The binder covers a patch of Pyrobaculum islandicum ferredoxin built around a cysteine-bearing loop, which offers both nonpolar side chains and exposed backbone. An alanine-rich helix and a stretch containing valine and proline adjoin the loop, and a polar turn lies at the edge of the patch. The binder is a helical minibinder of 94 residues that faces this surface with its first and third helices. All structures and binding effects here are computed, not measured.

Target sequence: MAELAKYERVVIDQDICISCGACVAACPYQALELDENGKSRLIWEKCKDDFSCVAVCPVKAISKASEATPEAKAKKGWYRFGKSLTPEEQKAFEEWKTKYGITAPPV

Starting binder, the first working design: SHRDYFRLFFKGLKSKDFQKLLKNPELKKFYIAFVADFFKLVEKNGLSDDLMRKMRDFEREWKAIVKRGKDGNSAEAARELMRLMRDFMREIRQ

The two are predicted to dock like this:
Amino acid sequence: MAELAKYERVVIDQDICISCGACVAACPYQALELDENGKSRLIWEKCKDDFSCVAVCPVKAISKASEATPEAKAKKGWYRFGKSLTPEEQKAFEEWKTKYGITAPPV
Amino acid sequence: SHRDYFRLFFKGLKSKDFQKLLKNPELKKFYIAFVADFFKLVEKNGLSDDLMRKMRDFEREWKAIVKRGKDGNSAEAARELMRLMRDFMREIRQ
Repeated sequence: MAELAKYERVVIDQDICISCGACVAACPYQALELDENGKSRLIWEKCKDDFSCVAVCPVKAISKASEATPEAKAKKGWYRFGKSLTPEEQKAFEEWKTKYGITAPPV
Repeated sequence: SHRDYFRLFFKGLKSKDFQKLLKNPELKKFYIAFVADFFKLVEKNGLSDDLMRKMRDFEREWKAIVKRGKDGNSAEAARELMRLMRDFMREIRQ
């Protein structure tokens, strides 16, 4: 029920991202990928607050959701779902958006 | 800008064949450390013309190693990439 709701996750400012892929390599949950433009993108349901991606990003393009700027939270393209969400998971997602002020839609 | 230059550089290092090599845990750890060390040095010393020339040489050698690993011994290619990264960092720290 609430497992997905407990994670803060990260926000990625793709305008800052330099396409190095260190975040993808570092994440033990495979919650990150490079999109078609080489930019870091979060797979929302896979993130479990490891935060290695924040630590390894050399240009600080990735922030904990509580620490990210409103501008980064509003930009399109930086997260998607890797699966169809159940109704319970969809509720957790909407609560996450509200709690952390995420205005960007998923890809 | 310097960000666009870095994007081109890392896009030049990226490939499906490099991603397969990156399944090697030792190479993965080495690459993460390399990126951190490289950007720490660039932050300290700037992005000079000399450094940019060395980065182009590094990219050329990187691509050659990845290509050889595609058709041959992937463990050897991983070791060669780690040696290339180590030697590059030693060279640019001077």

According to the prediction, V35L makes the binder far worse at holding the target. Val35, on helix 3, rests against the target's Cys20 and Pro58, whereas leucine keeps Cys20 but trades Pro58 for Ala22. Over on helix 1, the binder's Arg7 loses its hydrogen bonds to the target backbone, which suggests that the longer side chain shifts the whole binder.

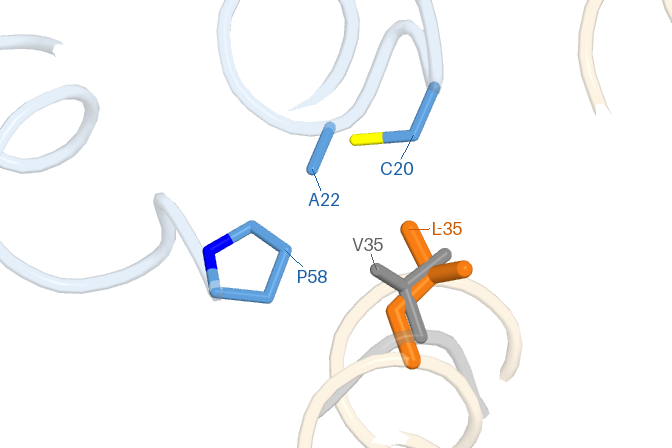
V35L beside target Cys20, Ala22 and Pro58, with the old side chain gray, the new one orange and target residues blue. In every panel, a dashed line is a polar contact in that particular model; a bond that most other predictions lack is treated as absent in the text.

Introducing F10Y into the binder sharply lowers its predicted affinity for the target. Phe10, on helix 1, lies across the target's Ile18, Ser19 and Cys20, and tyrosine loses the contact with Ser19. The only added group is a hydroxyl, which may find neither room nor a hydrogen-bonding partner against this loop.

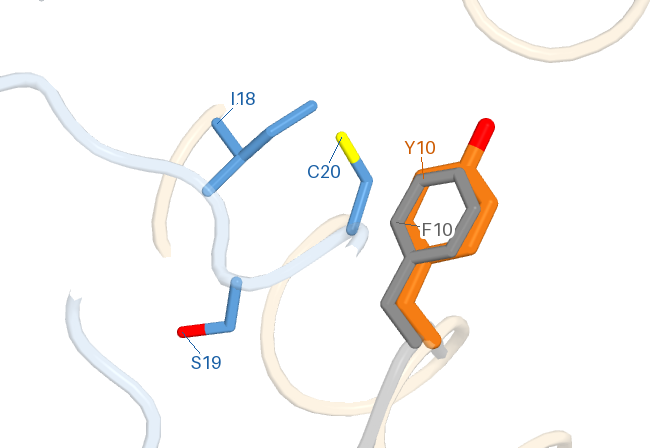
F10Y with target Ile18, Ser19 and Cys20.

As a variant of the working design, R3W with I32V is predicted to be a far weaker binder. Beforehand, Arg3 on helix 1 leans on the target's Ile16 and Ile18, while Ile32 on helix 3 meets Ala25, Ala26 and Val56. The variant cannot be placed reliably on the target, so there are no new contacts to interpret, and the loss cannot be assigned to either edit.

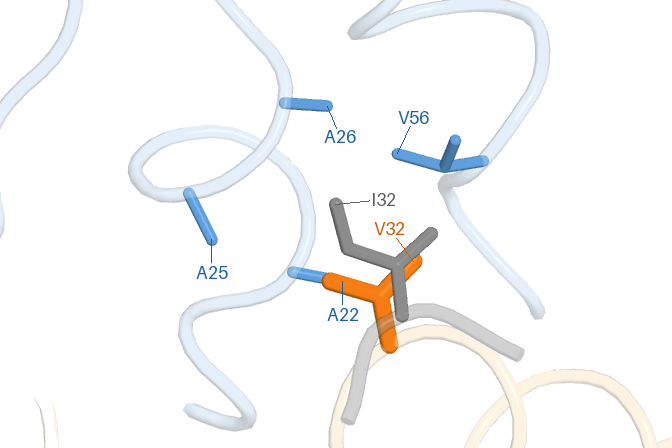
I32V with target Ala22, Ala25, Ala26 and Val56.

For F10V with Y31F, the model expects binding to fall steeply, and it finds no dependable arrangement of the complex. Valine removes the ring that covers the target loop, and phenylalanine removes the hydroxyl with which Tyr31, on helix 3, can bond to the backbone of target Cys20. Either loss could be responsible.

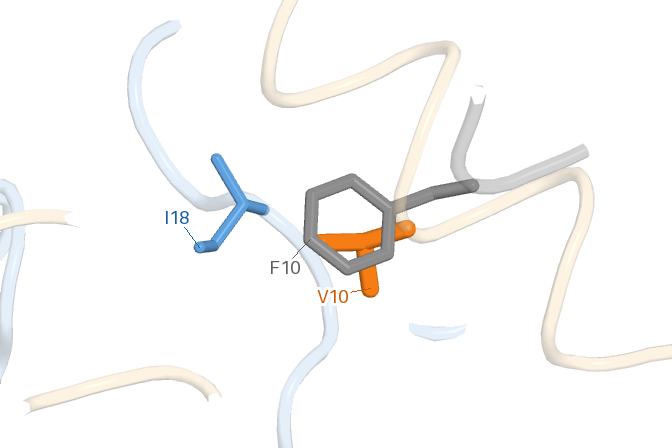
F10V near target Ile18, with the old binder laid onto the new pose.

According to the prediction, K11R makes the binder slightly better at holding the target. At this helix 1 position, lysine and arginine both form a hydrogen bond to the backbone of the target's Asn37, so the contacts do not explain the gain. The broader guanidinium group may simply reach the polar turn more easily. K11R joins the working design.

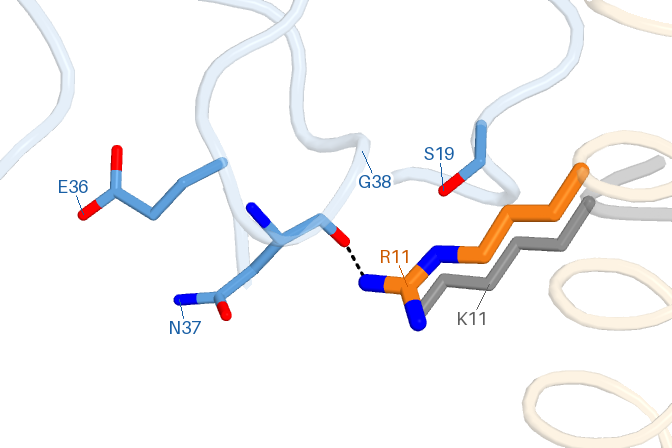
K11R with target Ser19, Glu36, Asn37 and Gly38.

Introducing R7H is expected to lower affinity slightly. Arg7 bonds to the backbone of the target's Asp15 and Cys17 and lies against Ile18 and Lys39, close to the positive charge of that lysine. Histidine still touches Ile18 and Lys39 but exchanges the backbone bonds for a bond to Ser19. That bond and the relief of charge repulsion may offset part of the loss.

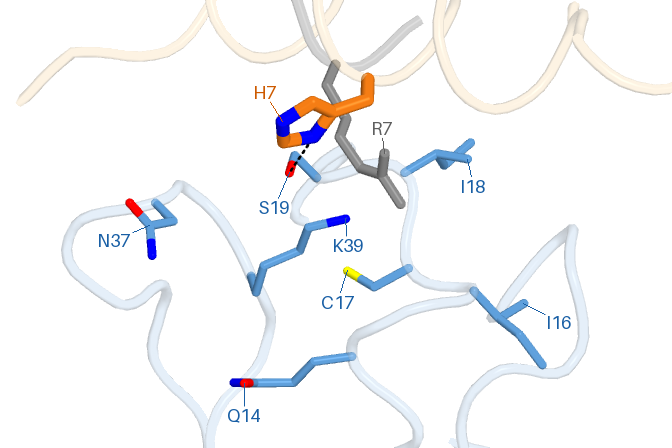
R7H among target residues including Cys17, Ile18, Ser19 and Lys39.

As a variant of the working design, R3M is computed to be a much weaker binder. Arg3 here bonds to the backbone of target Ile16 as well as touching Ile16 and Ile18; with methionine, no trustworthy placement emerges. Methionine offers a long nonpolar chain but lacks the charged, hydrogen-bonding tip. A need for that tip would also fit the earlier variant containing R3W.

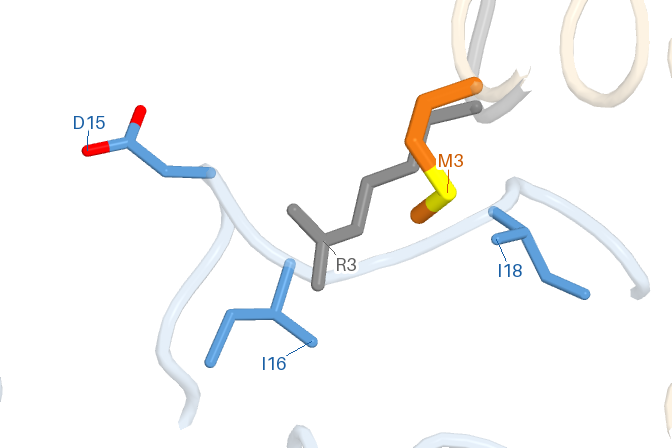
R3M with target Asp15, Ile16 and Ile18.

For R7M, the model expects binding to fall a little. Methionine stays against the target's Ile18 and carries no charge to repel Lys39, but it cannot donate hydrogen bonds to Asp15 and Cys17. Together with R7H, this suggests that arginine's backbone bonds are worth somewhat more than its charge costs. Arg7 stays.

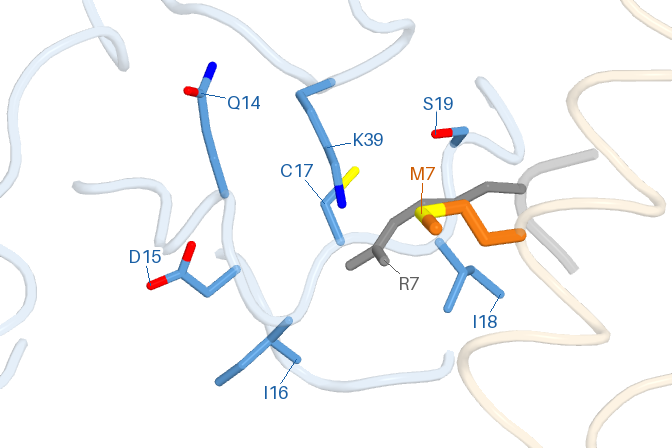
R7M among target residues including Asp15, Cys17, Ile18 and Lys39.

According to the prediction, I32V with F39M makes the binder better at holding the target. Both positions are on helix 3. Val32 keeps the target's Val56 while giving up Ala25 and Ala26, and Met39 keeps Ile18 and Pro58 while giving up Val59. Between them, the binder's Val35 gains contact with target Ala22, so less bulk may let the helix settle more comfortably. Neither edit is tested alone, and both are carried forward.

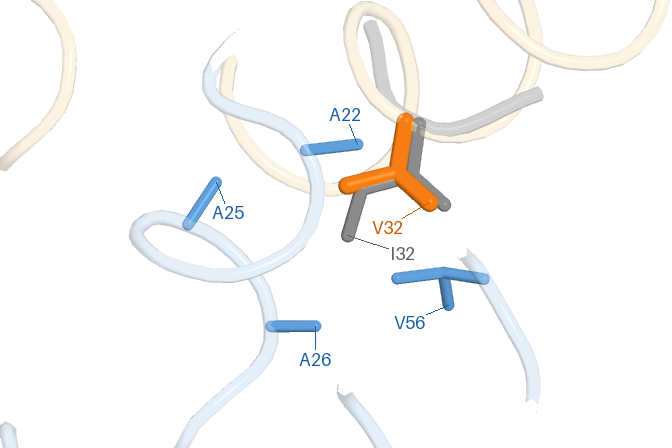
I32V beside target Ala22, Ala25, Ala26 and Val56.

Introducing D71K into the binder leaves its predicted affinity about the same. Position 71 is on helix 4, where neither aspartate nor lysine makes lasting contact with the target, which is probably why even a charge reversal matters so little. The working design keeps Asp71.

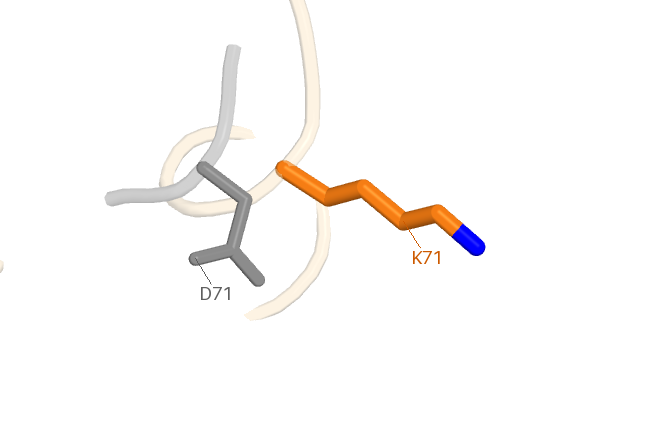
D71K, with no target residue close enough to be drawn.

As a variant of the working design, R11Y with Y31F is modelled as a far weaker binder. Arg11 only grazes the target's Glu36 at this stage, and Tyr11 lies against Asn37 and Gly38. Phe31 touches target Cys20 and Gly21 but lacks the hydrogen bond from Tyr31 to the Cys20 backbone. Both variants containing Y31F fare very poorly, which hints that this bond matters, although each carries another edit that could account for the result.

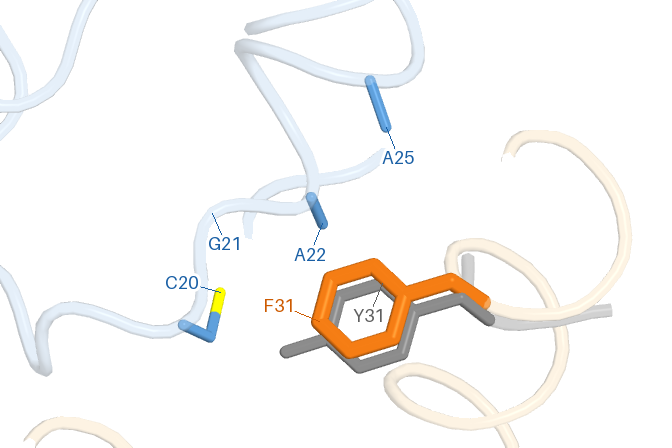
Y31F with target Cys20, Gly21, Ala22 and Ala25.

For K28W, the model expects binding to fall a long way. Lys28, on helix 3, just brushes the target's Ala25, and the tryptophan variant has no reliable bound structure to explain the drop. A rigid indole may crowd the target helix where a flexible lysine can bend away into solvent.

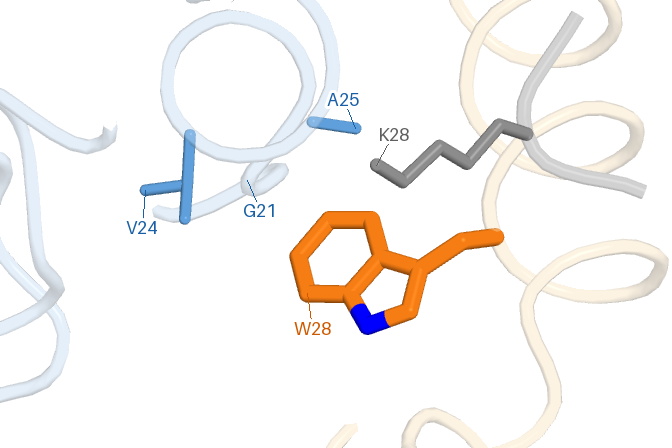
K28W with target Gly21, Val24 and Ala25.

According to the prediction, F10T makes the binder much worse at holding the target, and its position on the surface becomes uncertain. Threonine is small and polar, and is unlikely to span the target's Ile18, Ser19 and Cys20 as Phe10 does. Taken with the tyrosine and valine variants, this points to a site suited to a large, wholly nonpolar ring.

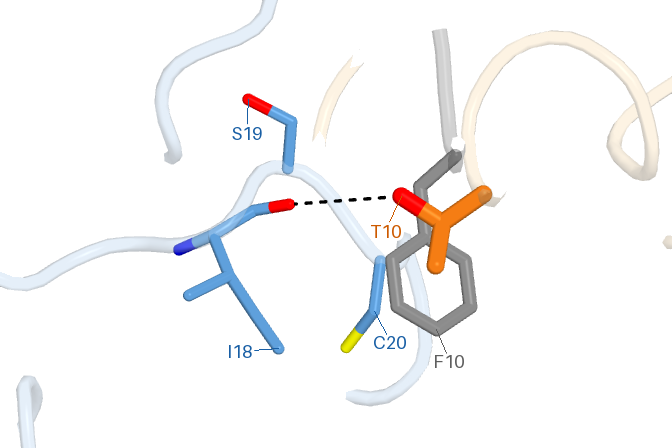
F10T with target Ile18, Ser19 and Cys20.

Introducing K14H into the binder raises its computed affinity. In the working design, Lys14, in the loop after helix 1, bonds to the backbone of target Cys20 and touches Leu34. Histidine preserves both interactions and also presses against Cys20. Its compact ring seems to supply a hydrogen bond and a flat packing surface together, with less flexibility to surrender on binding. K14H enters the working design.

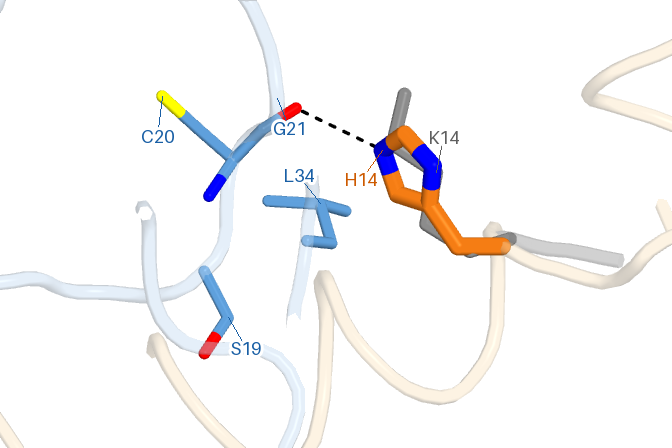
K14H with target Ser19, Cys20, Gly21 and Leu34.

As a variant of the working design, F6Y is predicted to be about equally effective as a binder. Either ring at this helix 1 position rests on the target's Ile18. The added hydroxyl can presumably point toward solvent here, in contrast to the same substitution at position 10. Phe6 is retained.

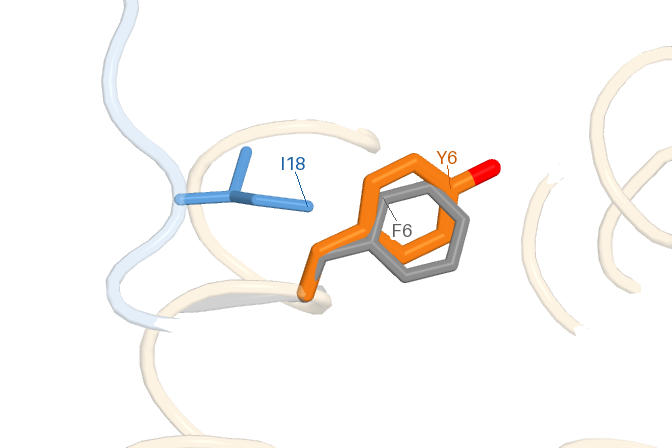
F6Y with target Ile18.

For V35I, the model expects binding to hold roughly steady. Isoleucine touches the target's Cys20, Ala22 and Pro58, just as valine does, and small gains in contact elsewhere bring no clear benefit. Leucine, of the same size, fares far worse in the starting design, so the branch at the beta carbon that valine and isoleucine share may matter more than volume. Val35 stays.

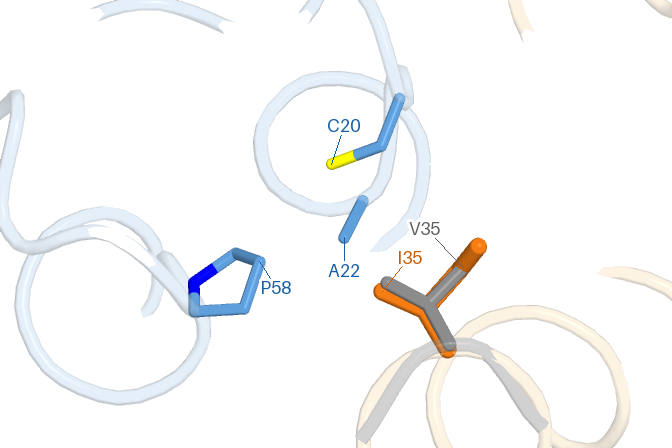
V35I with target Cys20, Ala22 and Pro58.

The best design overall carries K11R, K14H, I32V and F39M. It is predicted to bind far better than the start, and its interface is modelled with confidence.

Final sequence: SHRDYFRLFFRGLHSKDFQKLLKNPELKKFYVAFVADFMKLVEKNGLSDDLMRKMRDFEREWKAIVKRGKDGNSAEAARELMRLMRDFMREIRQ

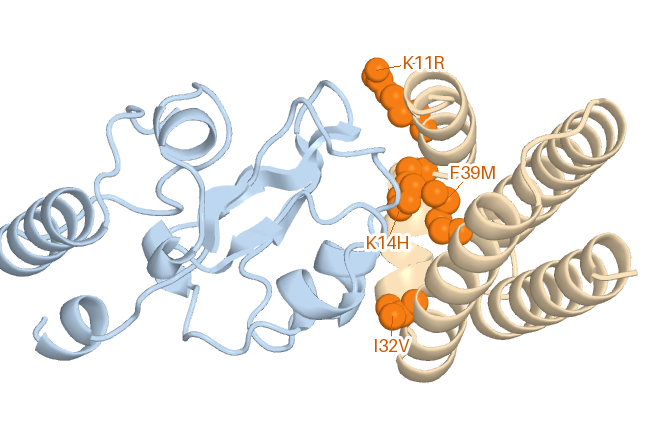
The whole final complex, with the target pale blue, the binder pale orange and the side chains that differ from the start as orange spheres.

The predictions favor a binder that covers the target's loop around Ile18 and Cys20 with nonpolar side chains while hydrogen bonding to exposed backbone. On helix 1, that means phenylalanine at position 10, either phenylalanine or tyrosine at 6, and arginine at 3, with milder preferences for arginine at 7 and 11. The backbone of target Cys20 is best served by histidine at binder position 14 and probably by tyrosine at 31. Along helix 3, the predictions favor modest nonpolar side chains: valine or isoleucine at 35, and valine at 32 paired with methionine at 39. They disfavor a hydroxyl or a small side chain at 10, leucine at 35, tryptophan at 28 and the loss of arginine at 3.